Researcher: The target is the CdiI C-terminal domain-containing protein from Actinokineospora bangkokensis.

Target sequence: MSTAHWQPQDYRNSWALALRELLAAEVVDSCLVTSITEPAMSNFISCWPLYRRGEKVHVQEALIFLDVLEVPFDEHRPWLSVRPRRTVSEDGLAISEWVTSVGDVREFARTLGTAEGGEVDDGLREDLRG

Starting binder: NSYTREEFIEIYSMQVKFLFYINEPPGYSESEVRRYAEALVANAEGSDEETLRLLVRRVLRALEERRQ

Predicted structure:
Amino acid sequence: MSTAHWQPQDYRNSWALALRELLAAEVVDSCLVTSITEPAMSNFISCWPLYRRGEKVHVQEALIFLDVLEVPFDEHRPWLSVRPRRTVSEDGLAISEWVTSVGDVREFARTLGTAEGGEVDDGLREDLRG
Amino acid sequence: NSYTREEFIEIYSMQVKFLFYINEPPGYSESEVRRYAEALVANAEGSDEETLRLLVRRVLRALEERRQ
Repeated sequence: MSTAHWQPQDYRNSWALALRELLAAEVVDSCLVTSITEPAMSNFISCWPLYRRGEKVHVQEALIFLDVLEVPFDEHRPWLSVRPRRTVSEDGLAISEWVTSVGDVREFARTLGTAEGGEVDDGLREDLRG
Repeated sequence: NSYTREEFIEIYSMQVKFLFYINEPPGYSESEVRRYAEALVANAEGSDEETLRLLVRRVLRALEERRQ
């Protein structure tokens, strides 16, 4: 492992797995790991939890604190360490949340299924919708 | 223990691309999102992870405002 814990391909692979989890059931919690550094350098992981409730996906920003997990963090299934959705913090403040559709997320996930070299074909569809 | 510039672009362009897709912005292509992410990284005041994380949050807020 390099001094950075994950390489770009590791993030891409993790996101593909997280989105497959999200798309597999109408009610499911997943997450997109946005930053994971060497554990000796940091005691937390940054992520975007994805809370699917039917056709809606609620997106938040969160930290996963490694030292308080009951079960060790599983790099292949990071959503196991995501806390249940909350809209109010422990301090009583509203938690910022973004709401999107499963359709939008599915379209993004399709672009991850394209090999990195497949972007040549993207030039033929300059106005592809997200 | 730091990323190269190209690695930062790969990681953060994927994050920016996701933000564009979930906001349903009309007219953005994948190449436009990549160029926007490259411009954001190129204009960052620092290359440390905290600075880039704040940049992604700025993009999120800007896209939220466009949804109004």

Modeller: All the structures and binding effects we discuss are computed predictions, not measurements.

Researcher: Is predicted binding lost with F18Y+E49Q in the binder?

Modeller: Yes, it declines sharply. Phe18, on the binder's first helix, sits among the target's Trp15, Leu32, Trp48, Val59 and Phe108. Tyr18 loses Val59, and the binder's Lys17 loses a hydrogen bond to target Thr111. Position 49, on the third helix, only grazes the target either way. A hydroxyl may suit that greasy pocket poorly, but the two mutations can't be separated.

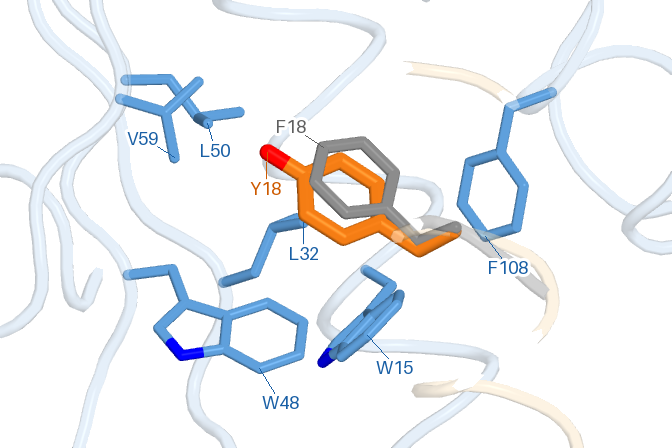
F18Y, with the old side chain gray, the new one orange, and target residues including Trp15, Trp48 and Val59 blue. Throughout, dashed lines are the polar contacts of just the one model drawn; the text goes by what most predictions agree on, which may be fewer bonds.

Researcher: Is modelled binding impaired by F18L?

Modeller: Yes, impaired. Leu18 keeps the target's Trp15, Trp48 and Phe108 but no longer reaches Leu32 or Val59. Leucine is hydrophobic too, so it probably just fills the pocket less well.

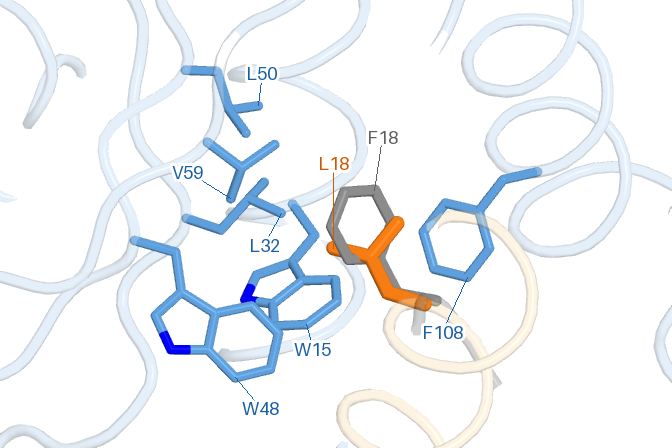
F18L among target Trp15, Leu32, Trp48, Val59 and Phe108.

Researcher: Should Y3F+Q15R+F18L be considered a downgrade from the best design so far?

Modeller: Yes, a large predicted downgrade, with no reliable placement of the binder. In the starting design, Tyr3 in the opening loop hydrogen-bonds to the backbone of target Trp6. Gln15, on the first helix, bonds to the backbone of target Thr34 and lies against Trp15 and Trp48. Phenylalanine lacks the hydroxyl and arginine adds bulk and charge, either of which might compound the cost of F18L.

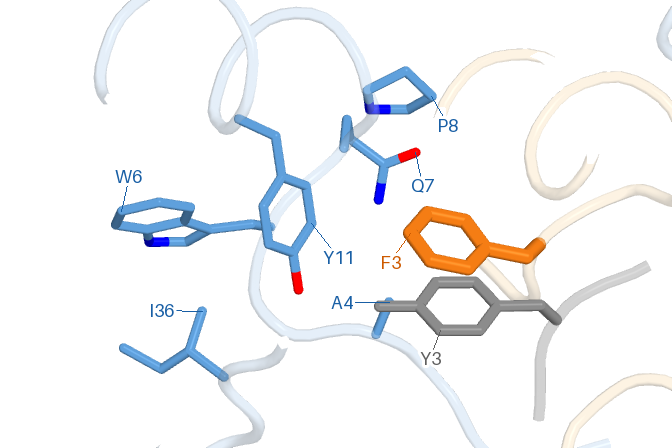
Y3F near target Ala4, Trp6 and Tyr11.

Researcher: Is binding predicted to be lost with F18M?

Modeller: Yes, it declines. Met18 keeps the target's Trp15, Leu32, Trp48 and Phe108 but misses Val59. A flexible chain seems a poor substitute for a flat ring among these aromatics.

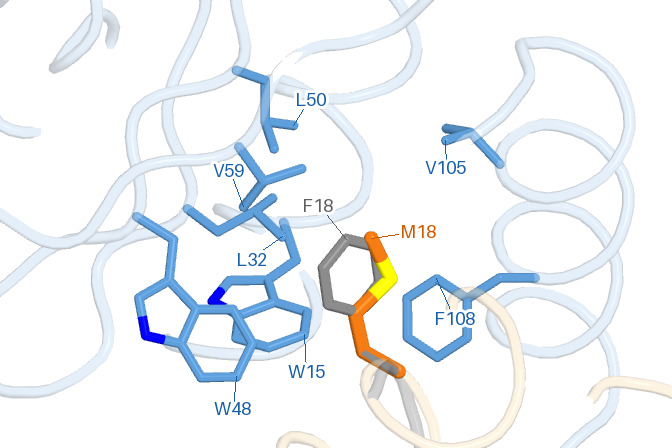
F18M among target Trp15, Leu32, Trp48, Val59 and Phe108.

Researcher: Does Y3M+L63H impair computed binding?

Modeller: No, it's preserved. Met3 gives up the target's Ala4 and Trp6, hydrogen bond included, and rests on Gln7. Position 63, on the third helix, has no lasting contact before or after. Tyr3 therefore looks replaceable, but with no gain we keep the starting design.

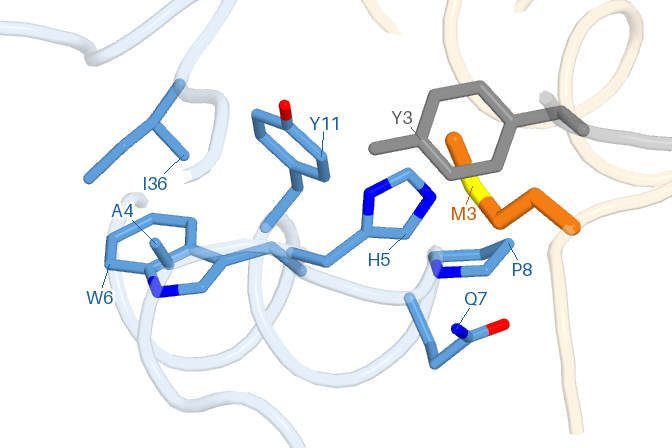
Y3M near target Ala4, Trp6 and Gln7.

Researcher: Is N1M a downgrade?

Modeller: No, the prediction is essentially a lateral move. Asn1, at the binder's tip, leans on target Thr3, which Met1 only brushes. That contact seems to matter little, and the mutation isn't kept.

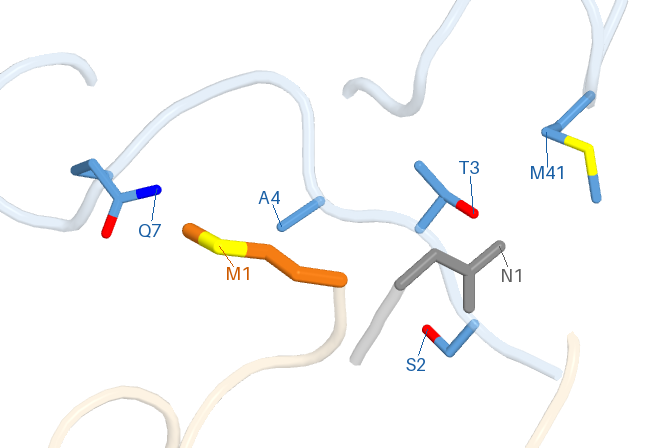
N1M near target Ser2, Thr3 and Ala4.

Researcher: Is predicted binding lost with F18N+L60A?

Modeller: Yes, it falls steeply, and the binder finds no dependable position. A small polar residue replaces the ring in the hydrophobic pocket, while alanine shortens Leu60, which lies on target Trp98 from the third helix. Either could contribute, though the other results at position 18 make asparagine a likely cause.

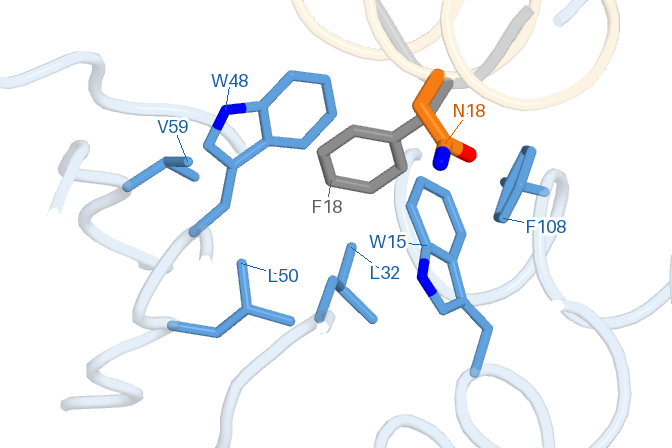
F18N laid onto the earlier design's pose, among target Trp15, Leu32, Trp48 and Phe108.

Researcher: Is modelled binding impaired by Y21A?

Modeller: No, it's preserved. Tyr21, on the first helix, covers the target's Glu107 and Phe108, and Ala21 keeps only Phe108. The binder's Lys17 lets go of target Thr111, while its Tyr3 gains a hydrogen bond to target Tyr11 and its Phe18 reaches Leu50. These changes may offset one another. We stay with the starting design.

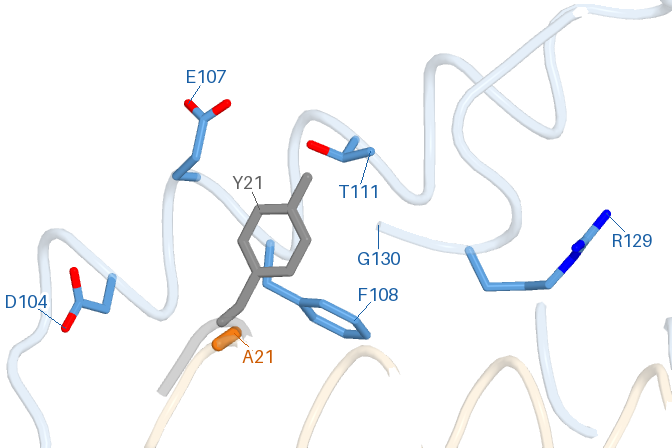
Y21A beside target Glu107, Phe108 and Thr111.

Researcher: Should we consider Y28F a downgrade?

Modeller: No, a predicted upgrade, and it becomes the best design so far. Tyr28, in the loop after the first helix, skims target Leu128, and Phe28, without the hydroxyl, has no consistent contact. The contacts don't explain the gain.

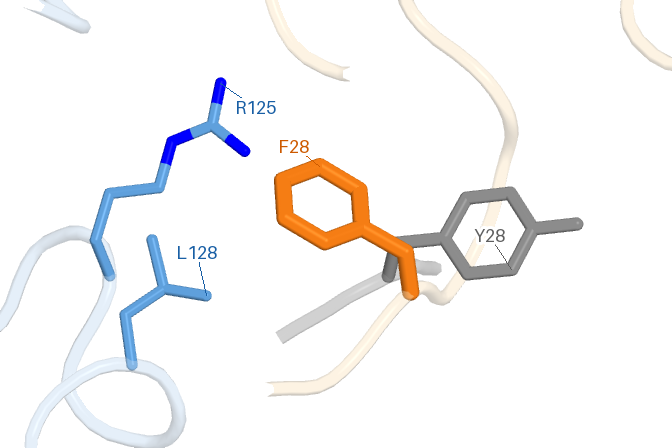
Y28F with target Arg125 and Leu128.

Researcher: On that background, is predicted binding lost with Y3Q+K17Q+Y21N?

Modeller: Yes, it declines greatly, and the binder shifts. Gln3 leaves the target's Ala4 and Trp6 for Ser2 and Thr3. On the first helix, Gln17 and Asn21 both keep target Phe108 but lose Thr111, and Asn21 also loses Glu107. Smaller polar residues may cover this patch poorly, yet alanine at 21 is tolerated, and no single mutation can be blamed.

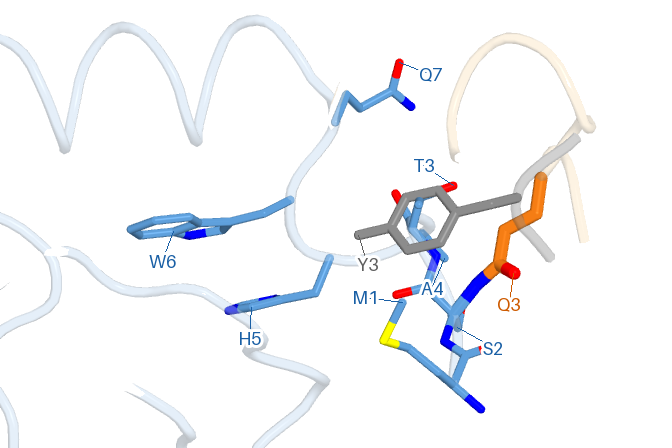
Y3Q near target Ser2, Thr3, Ala4 and Trp6.

Researcher: Does E30Y impair computed binding?

Modeller: Yes, it's impaired. Glu30, on the second helix, just brushes target Leu128, and Tyr30 makes no lasting contact. The binder moves, and its Glu49 loses a hydrogen bond to target Ser46, so the cost may be indirect.

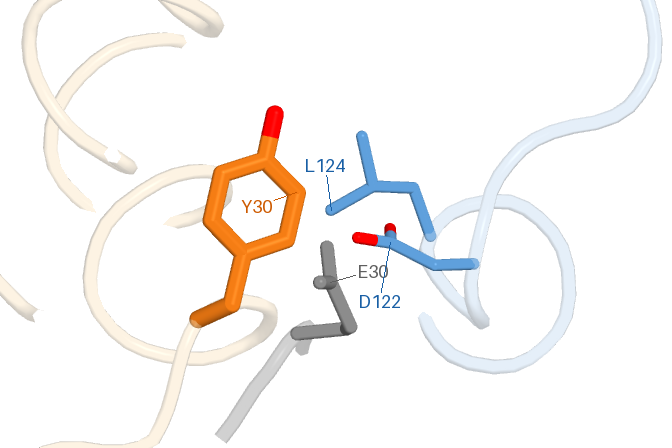
E30Y, with the old binder laid onto the new pose, and target Asp122 and Leu124.

Researcher: Is K17L+E24G+P25L a downgrade from the best design so far?

Modeller: No, a predicted upgrade, and all three carry forward. Leu17 keeps the target's Phe108, a natural partner for a hydrophobic side chain, but loses Thr111. In the following loop, Glu24 presses on target Asp104, negative against negative, whereas Gly24 has no charge and hardly reaches it. Position 25 has no regular contact either way. Relieved repulsion is a plausible reason, but no variant isolates it.

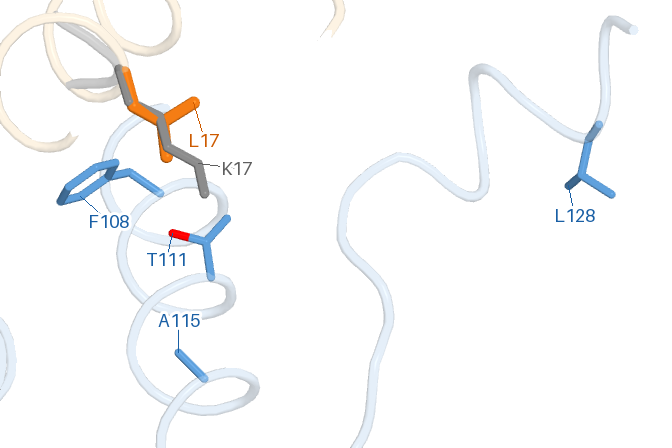
K17L with target Phe108 and Thr111.

Researcher: Is predicted binding lost with E7R+Y21H?

Modeller: Yes, it drops heavily. Arg7, early in the first helix, keeps target Pro8 and adds a hydrogen bond to Gln7. His21 loses target Thr111 but bonds to the backbone of Phe108. Meanwhile the binder shifts, and its Tyr3 loses the target's Trp6 and Tyr11. The new bonds apparently don't pay for the rearrangement, whichever mutation drives it.

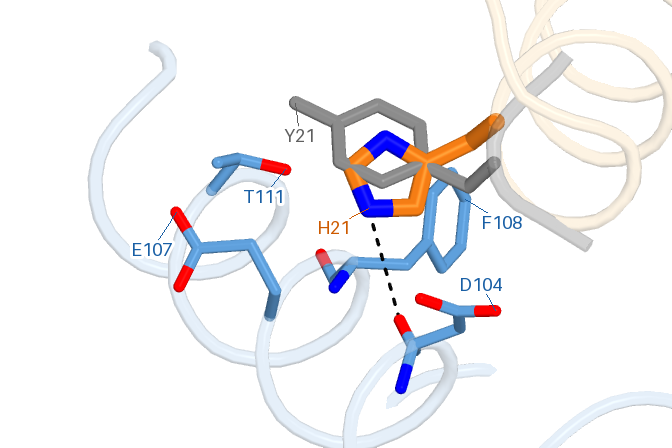
Y21H beside target Glu107, Phe108 and Thr111.

Researcher: Is modelled binding impaired by R61E+E65R?

Modeller: Not at all; it's enhanced, and this becomes the best design so far. Neither of these third-helix positions holds a contact with the target before or after the charge swap. The binder settles differently, bringing its Leu19 onto target Trp98 and its Leu40 onto Trp48, while its Leu17 leaves Phe108 and its Glu49 loses a hydrogen bond to Ser35. Better packing on the tryptophans may explain an indirect gain.

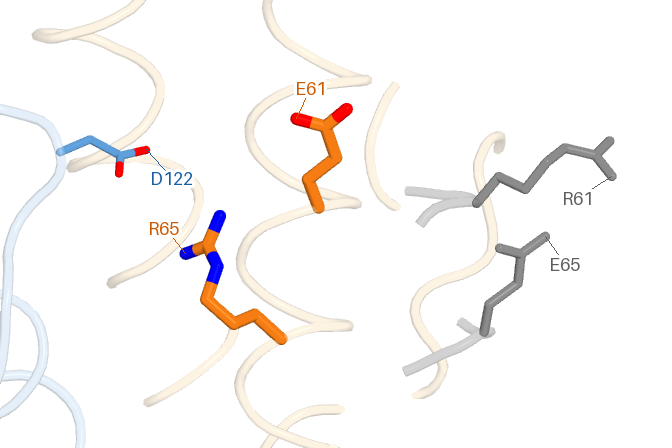
R61E+E65R, with the old binder laid onto the new pose, and target Asp122.

Researcher: Should M14H be considered a downgrade?

Modeller: Yes, a large predicted downgrade. Met14, in the middle of the first helix, nestles among the target's Tyr11, Arg12, Trp15 and Leu112. His14 loses Tyr11 and Leu112 and picks up Phe108. The binder shifts, undoing the new contacts of its Leu19 and Leu40. A stiff polar ring probably can't fill this site as a pliable hydrophobic chain does.

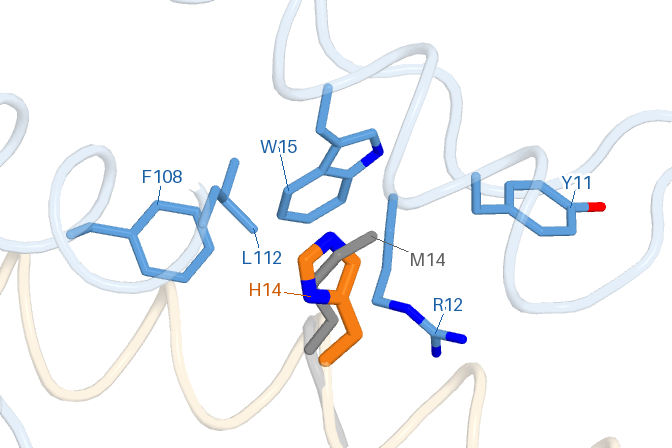
M14H among target Tyr11, Arg12, Trp15, Phe108 and Leu112.

Researcher: Is predicted binding lost with M14G+Q15L?

Modeller: Yes, it declines sharply. Gly14 has no side chain to fill the methionine's site and only grazes the target's Trp15 and Phe108. Leu15 keeps the glutamine's packing but loses the hydrogen bond to target Thr34. The binder moves, and its Phe18 leaves target Trp15, though it reaches Val59. Glycine also tends to weaken helices, but the two mutations' effects can't be separated.

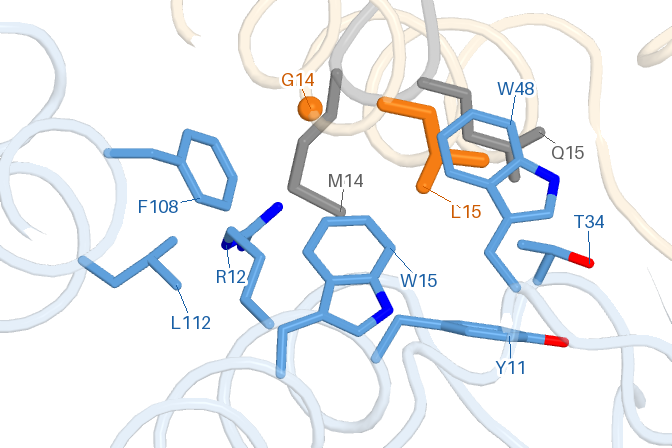
M14G+Q15L among target Tyr11, Trp15, Thr34, Trp48 and Leu112.

Researcher: Which design is best overall?

Modeller: The one carrying K17L+E24G+P25L+Y28F+R61E+E65R. It is predicted to bind far better than the start, with a confidently modelled interface.

Final binder: NSYTREEFIEIYSMQVLFLFYINGLPGFSESEVRRYAEALVANAEGSDEETLRLLVRRVLEALERRRQ

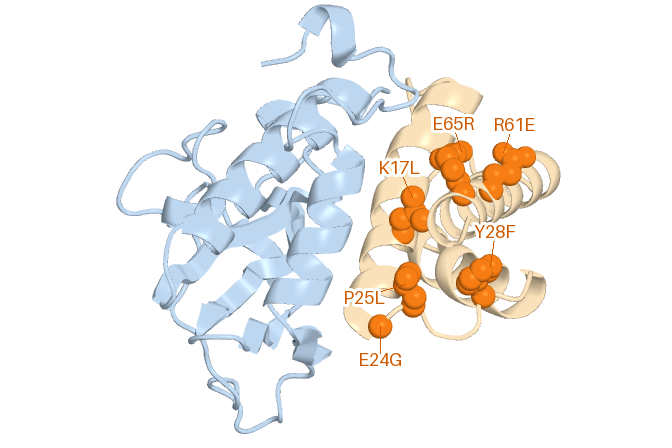
The whole final complex, with the target pale blue, the binder pale orange, and side chains that differ from the start as orange spheres.

Researcher: What does this target want from a binder?

Modeller: The predictions favor a helix that lays hydrophobic side chains into the target's aromatic surface. Binder position 18 does best with phenylalanine, against target Trp15, Leu32, Trp48 and Phe108, and position 14 with methionine, against Tyr11, Trp15 and Leu112. Gln15 supplies a hydrogen bond to the backbone of target Thr34 and looks worth keeping, though it is never changed alone. The binder's Leu19, Ile22 and Leu40 add nonpolar cover over the target's Trp48 and Trp98, and its Glu10 and Arg66 form salt bridges with target Arg12 and Glu107.

Binder positions 1, 3 and 21 tolerate some substitutions, and positions away from the interface can help or hurt. The predictions argue against smaller or more polar residues at 14 and 18 and, more tentatively, against a negative charge next to target Asp104 or extra hydrogen bonds that come at the price of existing packing.